Student: The target is immunity protein Imm1: MVGNVERLMQDELWPVTVRAEARYKLGHGADPAKLVTPEDVDRVIDELLTGGPKYQTLAQIHSMERERTWAGAFDHELVVGANAELNAGIMTYMDEFGNFATVGDPGSRKEPLYHLMGHMRELPDECEISLDLVRQAAKEFVFAGGVRPTCVAWKPIEW

The starting minibinder is: MKKITEEEMIKAVEKAQKLISEFEKKNGIEPIKKNFKELAEENLEEAIEEIIEILKRKLPYGYSFYSRVYPKLSIEYDLYKKSQ

Predicted starting complex, target first:
């Protein structure tokens, strides 16, 4: 009895606890993907890898576990990029302490291009890292409440 | 905690409008006619509220750009308020 009531209440009355939202596809501006499990995070990355190099290679990800600003905006943002040809990606992070990008290998690509829902964005020089690290850091972000991931190195960047 | 002065906040508003104007010109978007610096000099809180509302309404015309700008301004304003 108790188990059935709890299951019904969870299925019908209470939403699944969404840890983060991701915006990377047409329509996501109004209706983003909901991230609940580590597999949901991997799915975002997988879809960036297959979504078209001039359309869907960058995602905005926001934690639902942080307080909004006075104006109701998110007080942070993780941006995640994936490049299928290079088997690599890139991340930027913004919060009250500044703007940051992942540290890639010296001499690696300058001003790599990624696309957020069809809109081109030039990302910082020498900031691309392995996809394995992108997946690991994105999961850390989502499941640590939206703090800047610690499993990768970061450098400050201009906004 | 970083302290942001009123002068620094007004400069951030002015910088934001410069970036917005450049984006709008490049992309053929109807330019914002209000002078954000002047609004902020008269009443900073009212200016920030109005600027953010304008940028939210413009989201359909340049989501990648506008969705970064108004949260950035909101974060800076929160820091300004906390440092007073």
């Amino acid at each position: 009895m108790v188990g059935n009531v709890e299951r019904l209440m969870q299925d019908e009355l209470w939403p699944v606890t969404v840890r983060a939202e991701a915006r990377y596809k047409l329509g996501h501006g109004a209706d983003p993907a909901k991230l609940v499990t580590p597999e949901d995070v991997d799915r975002v990355i997988d879809e960036l890898l297959t979504g078209g190099p001039k359309y869907q290679t960058l995602a905005q990800i926001h934690s639902m576990e942080r307080e909004r600003t006075w104006a109701g905006a998110f007080d942070h943002e993780l941006v995640v990029g994936a490049n299928a040809e290079l088997n690599a990606g890139i991340m930027t992070y913004m919060d009250e302490f500044g703007n940051f990008a992942t540290v890639g290998d010296p001499g690696s690509r300058k001003e790599p291009l990624y696309h957020l829902m069809g809109h081109m964005r030039e990302l910082p020089d020498e900031c691309e890292i392995s996809l394995d690290l992108v997946r690991q850091a994105a999961k850390e972000f989502v499941f640590a409440g939206g703090v800047r991931p610690t499993c990768v190195a970061w450098k400050p960047i201009e906004w | 905690m970083k302290k942001i002065t009123e002068e620094e906040m007004i400069k951030a508003v002015e910088k934001a409008q410069k970036l917005i104007s450049e984006f709008e010109k490049k992309n053929g978007i109807e330019p914002i006619k209000k002078n954000f610096k002047e609004l902020a000099e008269e009443n900073l809180e009212e200016a920030i509220e109005e600027i953010i509302e304008i940028l939210k309404r413009k989201l359909p015309y340049g989501y990648s750009f506008y969705s970064r700008v108004y949260p950035k301004l909101s974060i800076e304003y929160d820091l300004y308020k906390k440092s007073q």

All structures and binding changes here are computed predictions, unconfirmed by measurement.

The binder's loop residue Ile4 has no stable target contact. Does I4L improve or worsen binding?

Tutor: It improves predicted binding, making this mutant the incumbent. Leu4 makes no lasting contact either. Binder Lys15 gains a hold on target Trp159 while other contacts come and go, but nothing directly explains the gain.

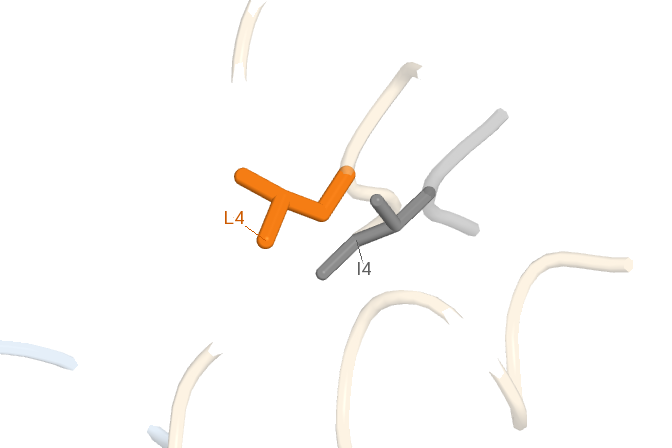
I4L, with the old side chain gray and the new one orange; target residues, blue in close-ups, are too distant to appear. Here and below, any dashes link polar atoms that lie close in one sampled model; the description keeps to bonds found in a majority of the models.

Student: Binder Phe23 rests against target His119, and binder Val69 grazes target Trp159. Is the F23S, V69L mutant better than the incumbent?

Tutor: No, it is predicted to be poorer. Leu69 sits against Trp159, but Ser23 leaves His119. Losing the aromatic contact may outweigh the added packing, though neither swap is isolated.

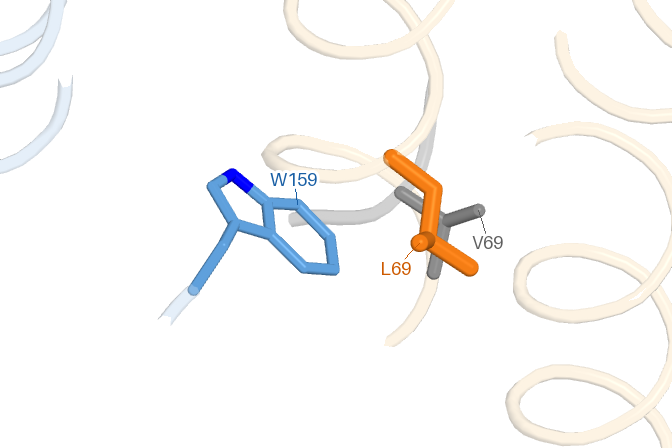
V69L beside target Trp159.

Student: Binder Lys15 lies against target Trp159 and hydrogen-bonds to its backbone. Should I worry about K15S?

Tutor: Yes, binding is predicted to worsen. Ser15 keeps neither contact, probably because it is too short to reach.

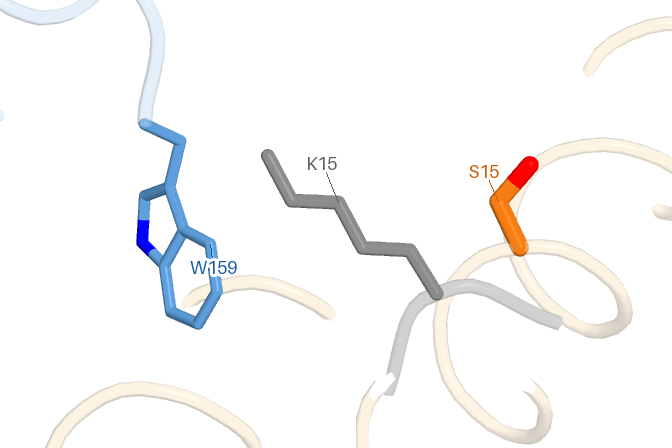
K15S beside target Trp159.

Student: Binder Arg68 presses against target Arg121, another positive charge. Before I order R68H, does it hurt binding?

Tutor: No, it is essentially neutral in the predictions, so the incumbent stays. His68 hydrogen-bonds to target Glu77 and touches target Met94. Binder Ile75 loses Met94, however, and such losses may offset the reduced repulsion.

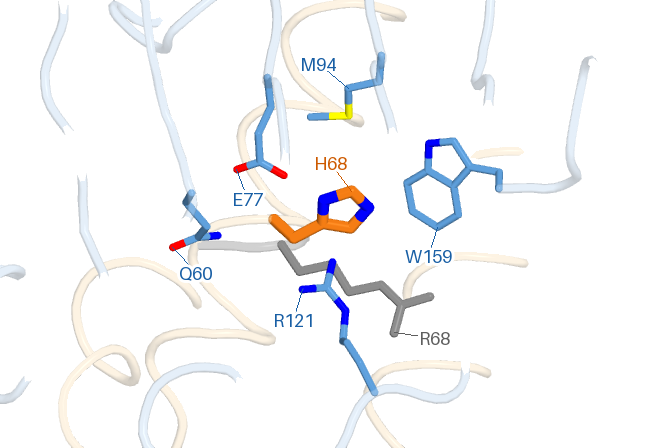
R68H among target Glu77, Met94 and Arg121.

Student: Binder Lys72 touches the target's Met94 and Trp159 and hydrogen-bonds to its Asn99. Binder Lys82 forms a salt bridge with target Glu96. What is your verdict on K72I with K82R?

Tutor: Very unfavourable; predicted binding falls sharply. Arg82 keeps the bridge and Ile72 the packing, but the Asn99 bond disappears, as does binder Lys15's hold on Trp159. Losing lysine's polar tip at 72 is a plausible cause, though the swaps come together.

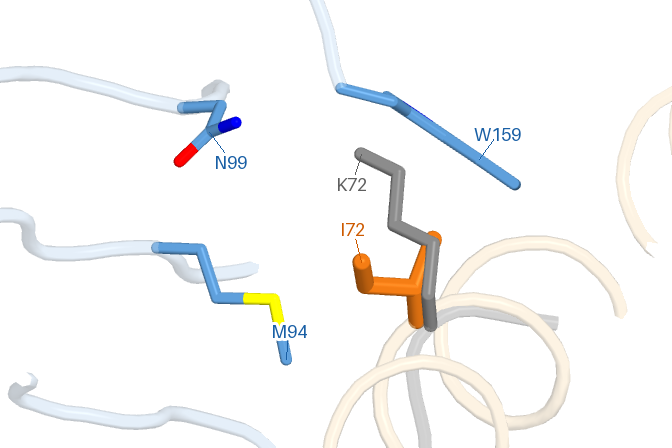
K72I with target Met94, Asn99 and Trp159.

Student: Binder Tyr63 touches target Arg23 and Gly29, hydrogen-bonding to the former, and binder Tyr77 leans on target Trp70. The Y63L, Y77F mutant and the incumbent bind about equally: true or false?

Tutor: False; it is predicted to bind far worse. Phe77 retains Trp70, whereas Leu63 switches to touching target Leu116 and bonding through its backbone to target Gln60. That suggests, without proving, that the cost lies at 63.

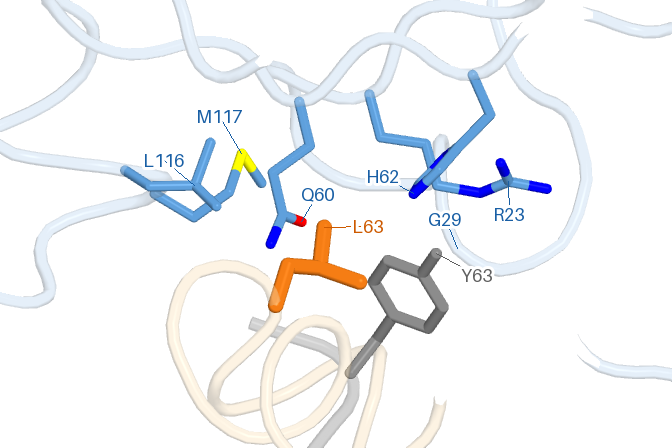
Y63L among target Arg23, Gly29, Gln60 and Leu116.

Student: Binder Ile75, in the fourth helix, nestles against target Asp75, Met94 and Glu96. Does I75N improve or worsen binding?

Tutor: It greatly worsens computed binding. Asn75 touches target Asp75 and hydrogen-bonds to its backbone, but abandons the other two. One hydrogen bond probably cannot repay the lost nonpolar packing and the cost of stripping water from an amide.

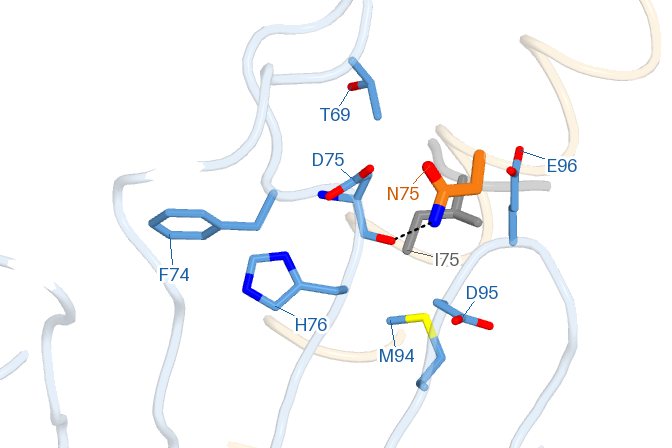
I75N among target Asp75, Met94 and Glu96.

Student: Binder Ile52 contacts target Trp70, and binder Ser67 hydrogen-bonds to target Gln60. Does I52W with S67R make a better binder?

Tutor: No, a far poorer one is predicted. Its placement on the target is too uncertain to read new contacts. Both swaps add bulk, so crowding is possible.

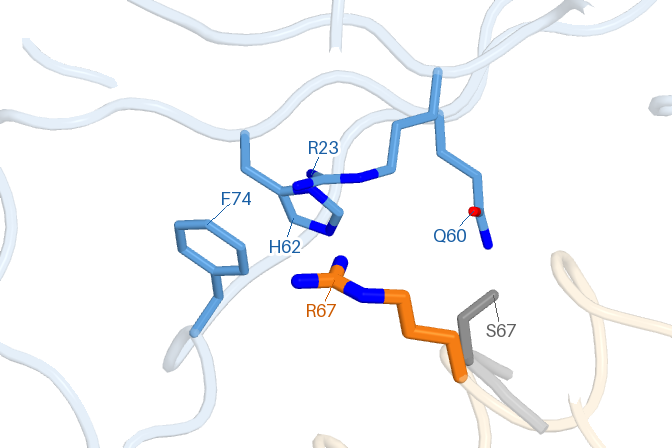
S67R with target Arg23, Gln60, His62 and Phe74.

Student: Binder Ala12 has no consistent partner, while binder Tyr70 touches the target's Ala73 and hydrogen-bonds to its Ala71 backbone. Should I fear that A12I with Y70F wrecks binding?

Tutor: No, it is expected to enhance binding, and both swaps join the incumbent. Ile12 brushes target Trp159, Phe70 lies against Ala71 and Ala73, and binder Ser74 gains hydrogen bonds to target Trp70. A ring without a hydroxyl may suit those alanines, but either swap could be responsible.

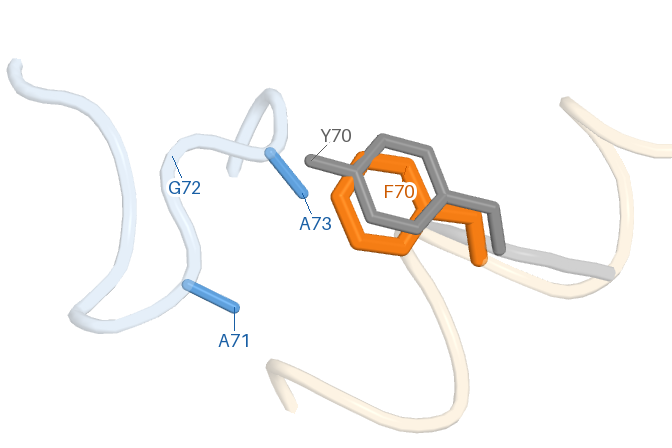
Y70F beside target Ala71, Gly72 and Ala73.

Student: Binder Pro71 sits by target Ala73, and binder Lys82 now lacks a steady partner. Before I order P71N with K82R, does it hurt binding?

Tutor: No, it helps predicted binding, and this mutant becomes the incumbent. Asn71 touches target Phe74 and hydrogen-bonds to its backbone, while Arg82 bridges to target Glu96. Asparagine offers hydrogen-bond donors that proline lacks, and arginine has a long reach, so both may contribute.

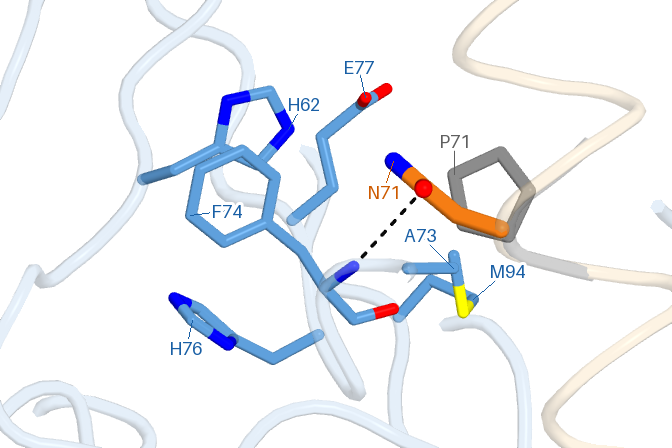
P71N among target His62, Ala73, Phe74 and Glu77.

Student: Binder Phe23 still rests on target His119. What verdict would you give F23Y?

Tutor: Neutral; modelled binding is flat, and Phe23 stays. Tyr23 makes the same contact, suggesting that the ring does the work and the hydroxyl adds little.

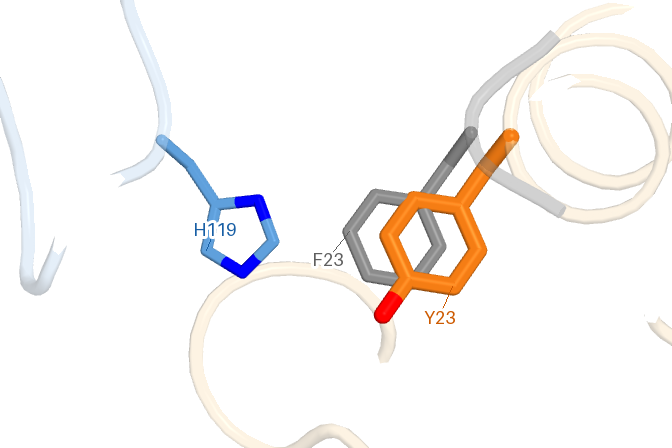
F23Y beside target His119.

Student: Binder Ile48 touches target Trp70, and binder Ile75 meets target Asp75, Met94 and Glu96. The I48L, I75L mutant roughly matches the incumbent: true or false?

Tutor: True, as predicted, so neither swap is kept. Leu48 loses Trp70, though binder Glu49 picks it up. Leu75 trades Met94 for target Asp95 and keeps its other partners. Unlike asparagine, leucine apparently preserves enough nonpolar packing.

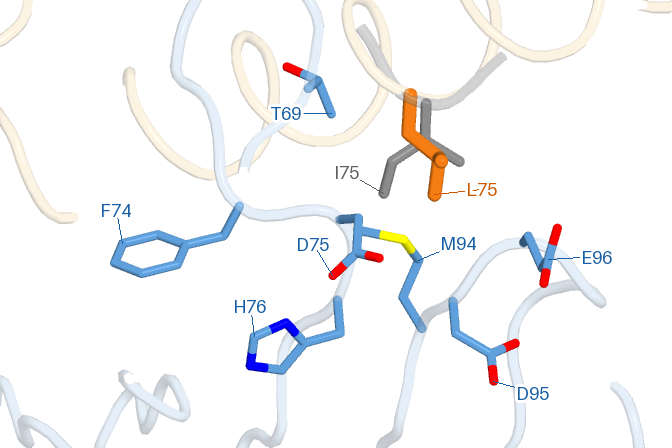
I75L among target Asp75, Met94, Asp95 and Glu96.

Student: Binder Tyr63 touches target Arg23 and Gly29, and binder Arg68 remains near target Arg121. Does Y63P with R68E improve or worsen binding?

Tutor: It improves predicted binding, and both swaps enter the incumbent. Pro63, in a loop, fits against target Arg23, Tyr24, His28, Leu116 and Met117. Glu68 forms a salt bridge with Arg121 and a hydrogen bond to target Trp159, despite the nearby negative charge of target Glu77. Proline may steady the loop, and glutamate supplies an attraction that histidine does not, but their shares are unknown.

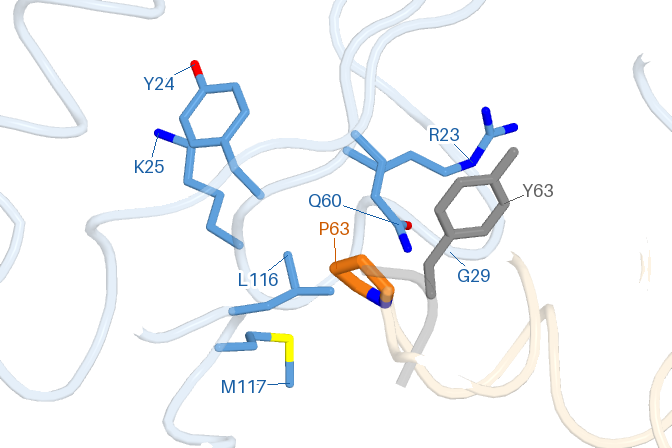
Y63P near target Arg23, Tyr24, Leu116 and Met117, with the old binder superimposed on the new pose.

Student: Binder Lys26 now forms a salt bridge with target Glu122, and binder Pro60 skims target Gly29 and Ala30. Is the K26D, P60V mutant the better binder?

Tutor: No, it is computed to be poorer. Neither new residue holds a target contact. Putting an acid near Glu122 in place of the bridge is a likely cost, though removing the proline may also matter.

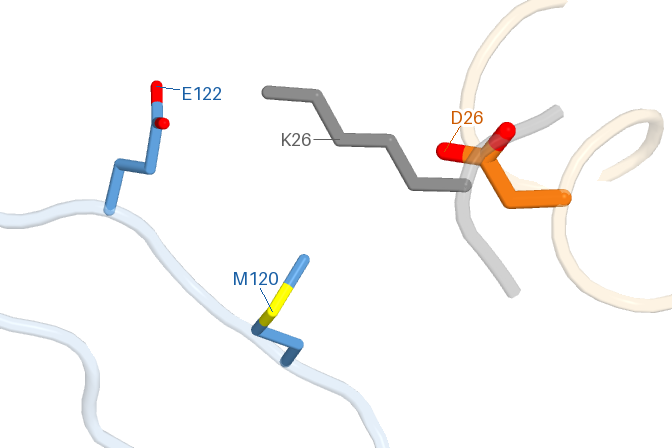
K26D beside target Met120 and Glu122.

Student: Binder Asn27 touches the target's His119 and hydrogen-bonds to its Met120 backbone. Binder Pro63 occupies the patch around target Tyr24 and Leu116. Should N27E with P63L worry me?

Tutor: Yes, binding is predicted to weaken. Glu27 hydrogen-bonds to His119 but loses Met120, Leu63 only grazes His119, and binder Lys26 loses its salt bridge. Both mutants containing Leu63 fare poorly, hinting at a poor fit, although each carries a second swap.

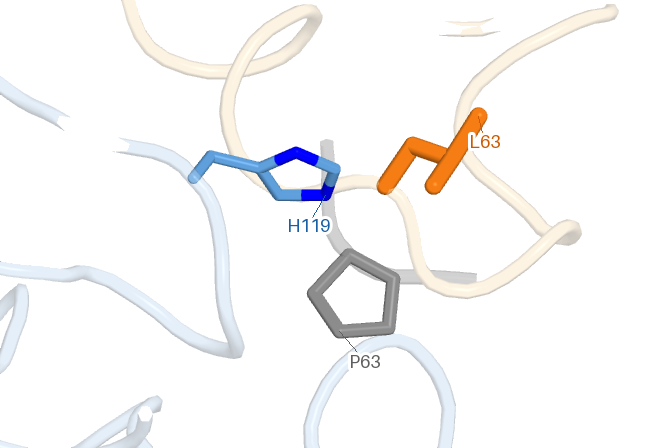
P63L near target His119, with the old binder superimposed on the new pose.

Student: Binder Pro63 holds that same patch, and binder Lys72 engages target Met94, Asn99 and Trp159. Before I order P63N with K72Y, does it hurt binding?

Tutor: Yes, predicted binding suffers badly. Asn63 exchanges the patch for a hydrogen bond to target His119. Tyr72 keeps its packing but, like Ile72, lacks the Asn99 bond. Either loss could explain the drop.

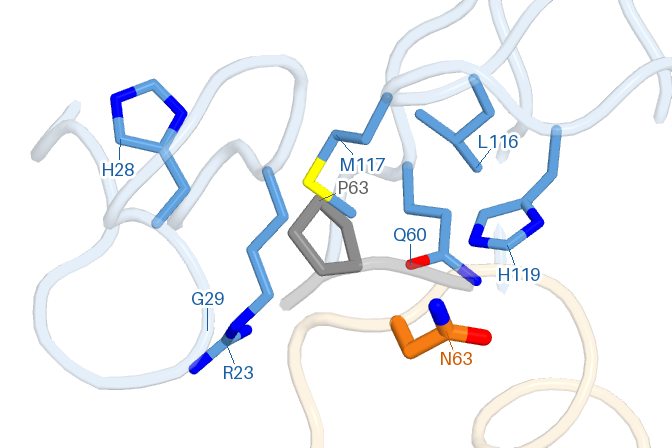
P63N among target Arg23, His28, Leu116, Met117 and His119.

Student: Which design is best overall?

Tutor: The one carrying I4L, A12I, Y63P, R68E, Y70F, P71N and K82R. It has a confidently modelled interface and is predicted to bind far better than the start: MKKLTEEEMIKIVEKAQKLISEFEKKNGIEPIKKNFKELAEENLEEAIEEIIEILKRKLPYGPSFYSEVFNKLSIEYDLYKRSQ

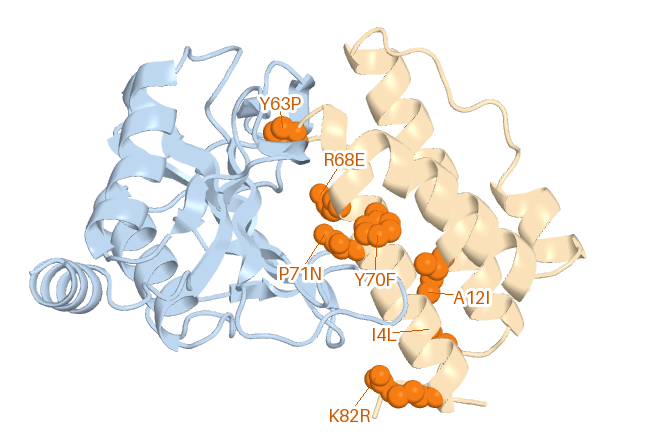
The final complex, with the target pale blue, the binder pale orange and side chains that differ from the start as orange spheres.

Student: What does this target want from a binder?

Tutor: The predictions favour an interface built around the binder's fourth helix: an acid at 68 facing target Arg121, a nonpolar ring at 70 on target Ala73, and an amide at 71 for the backbone of target Phe74. Further along, they favour lysine at 72 reaching target Asn99, isoleucine or leucine at 75, and arginine at 82 for target Glu96.

Around that helix, they favour binder Pro63 in the preceding loop, a long lysine at 15 for target Trp159, an aromatic at 23 for target His119, a positive charge at 26 for target Glu122, and asparagine at 27 for target Met120. Binder Ile48, Ile52 and Tyr77 cover target Trp70.

They disfavour serine at 15 and asparagine at 75. Paired swaps, which make individual preferences less certain, also argue against losing the ring at 23, placing acids at 26 or 27, replacing Pro63 or Lys72, and adding bulk at 52 and 67 together.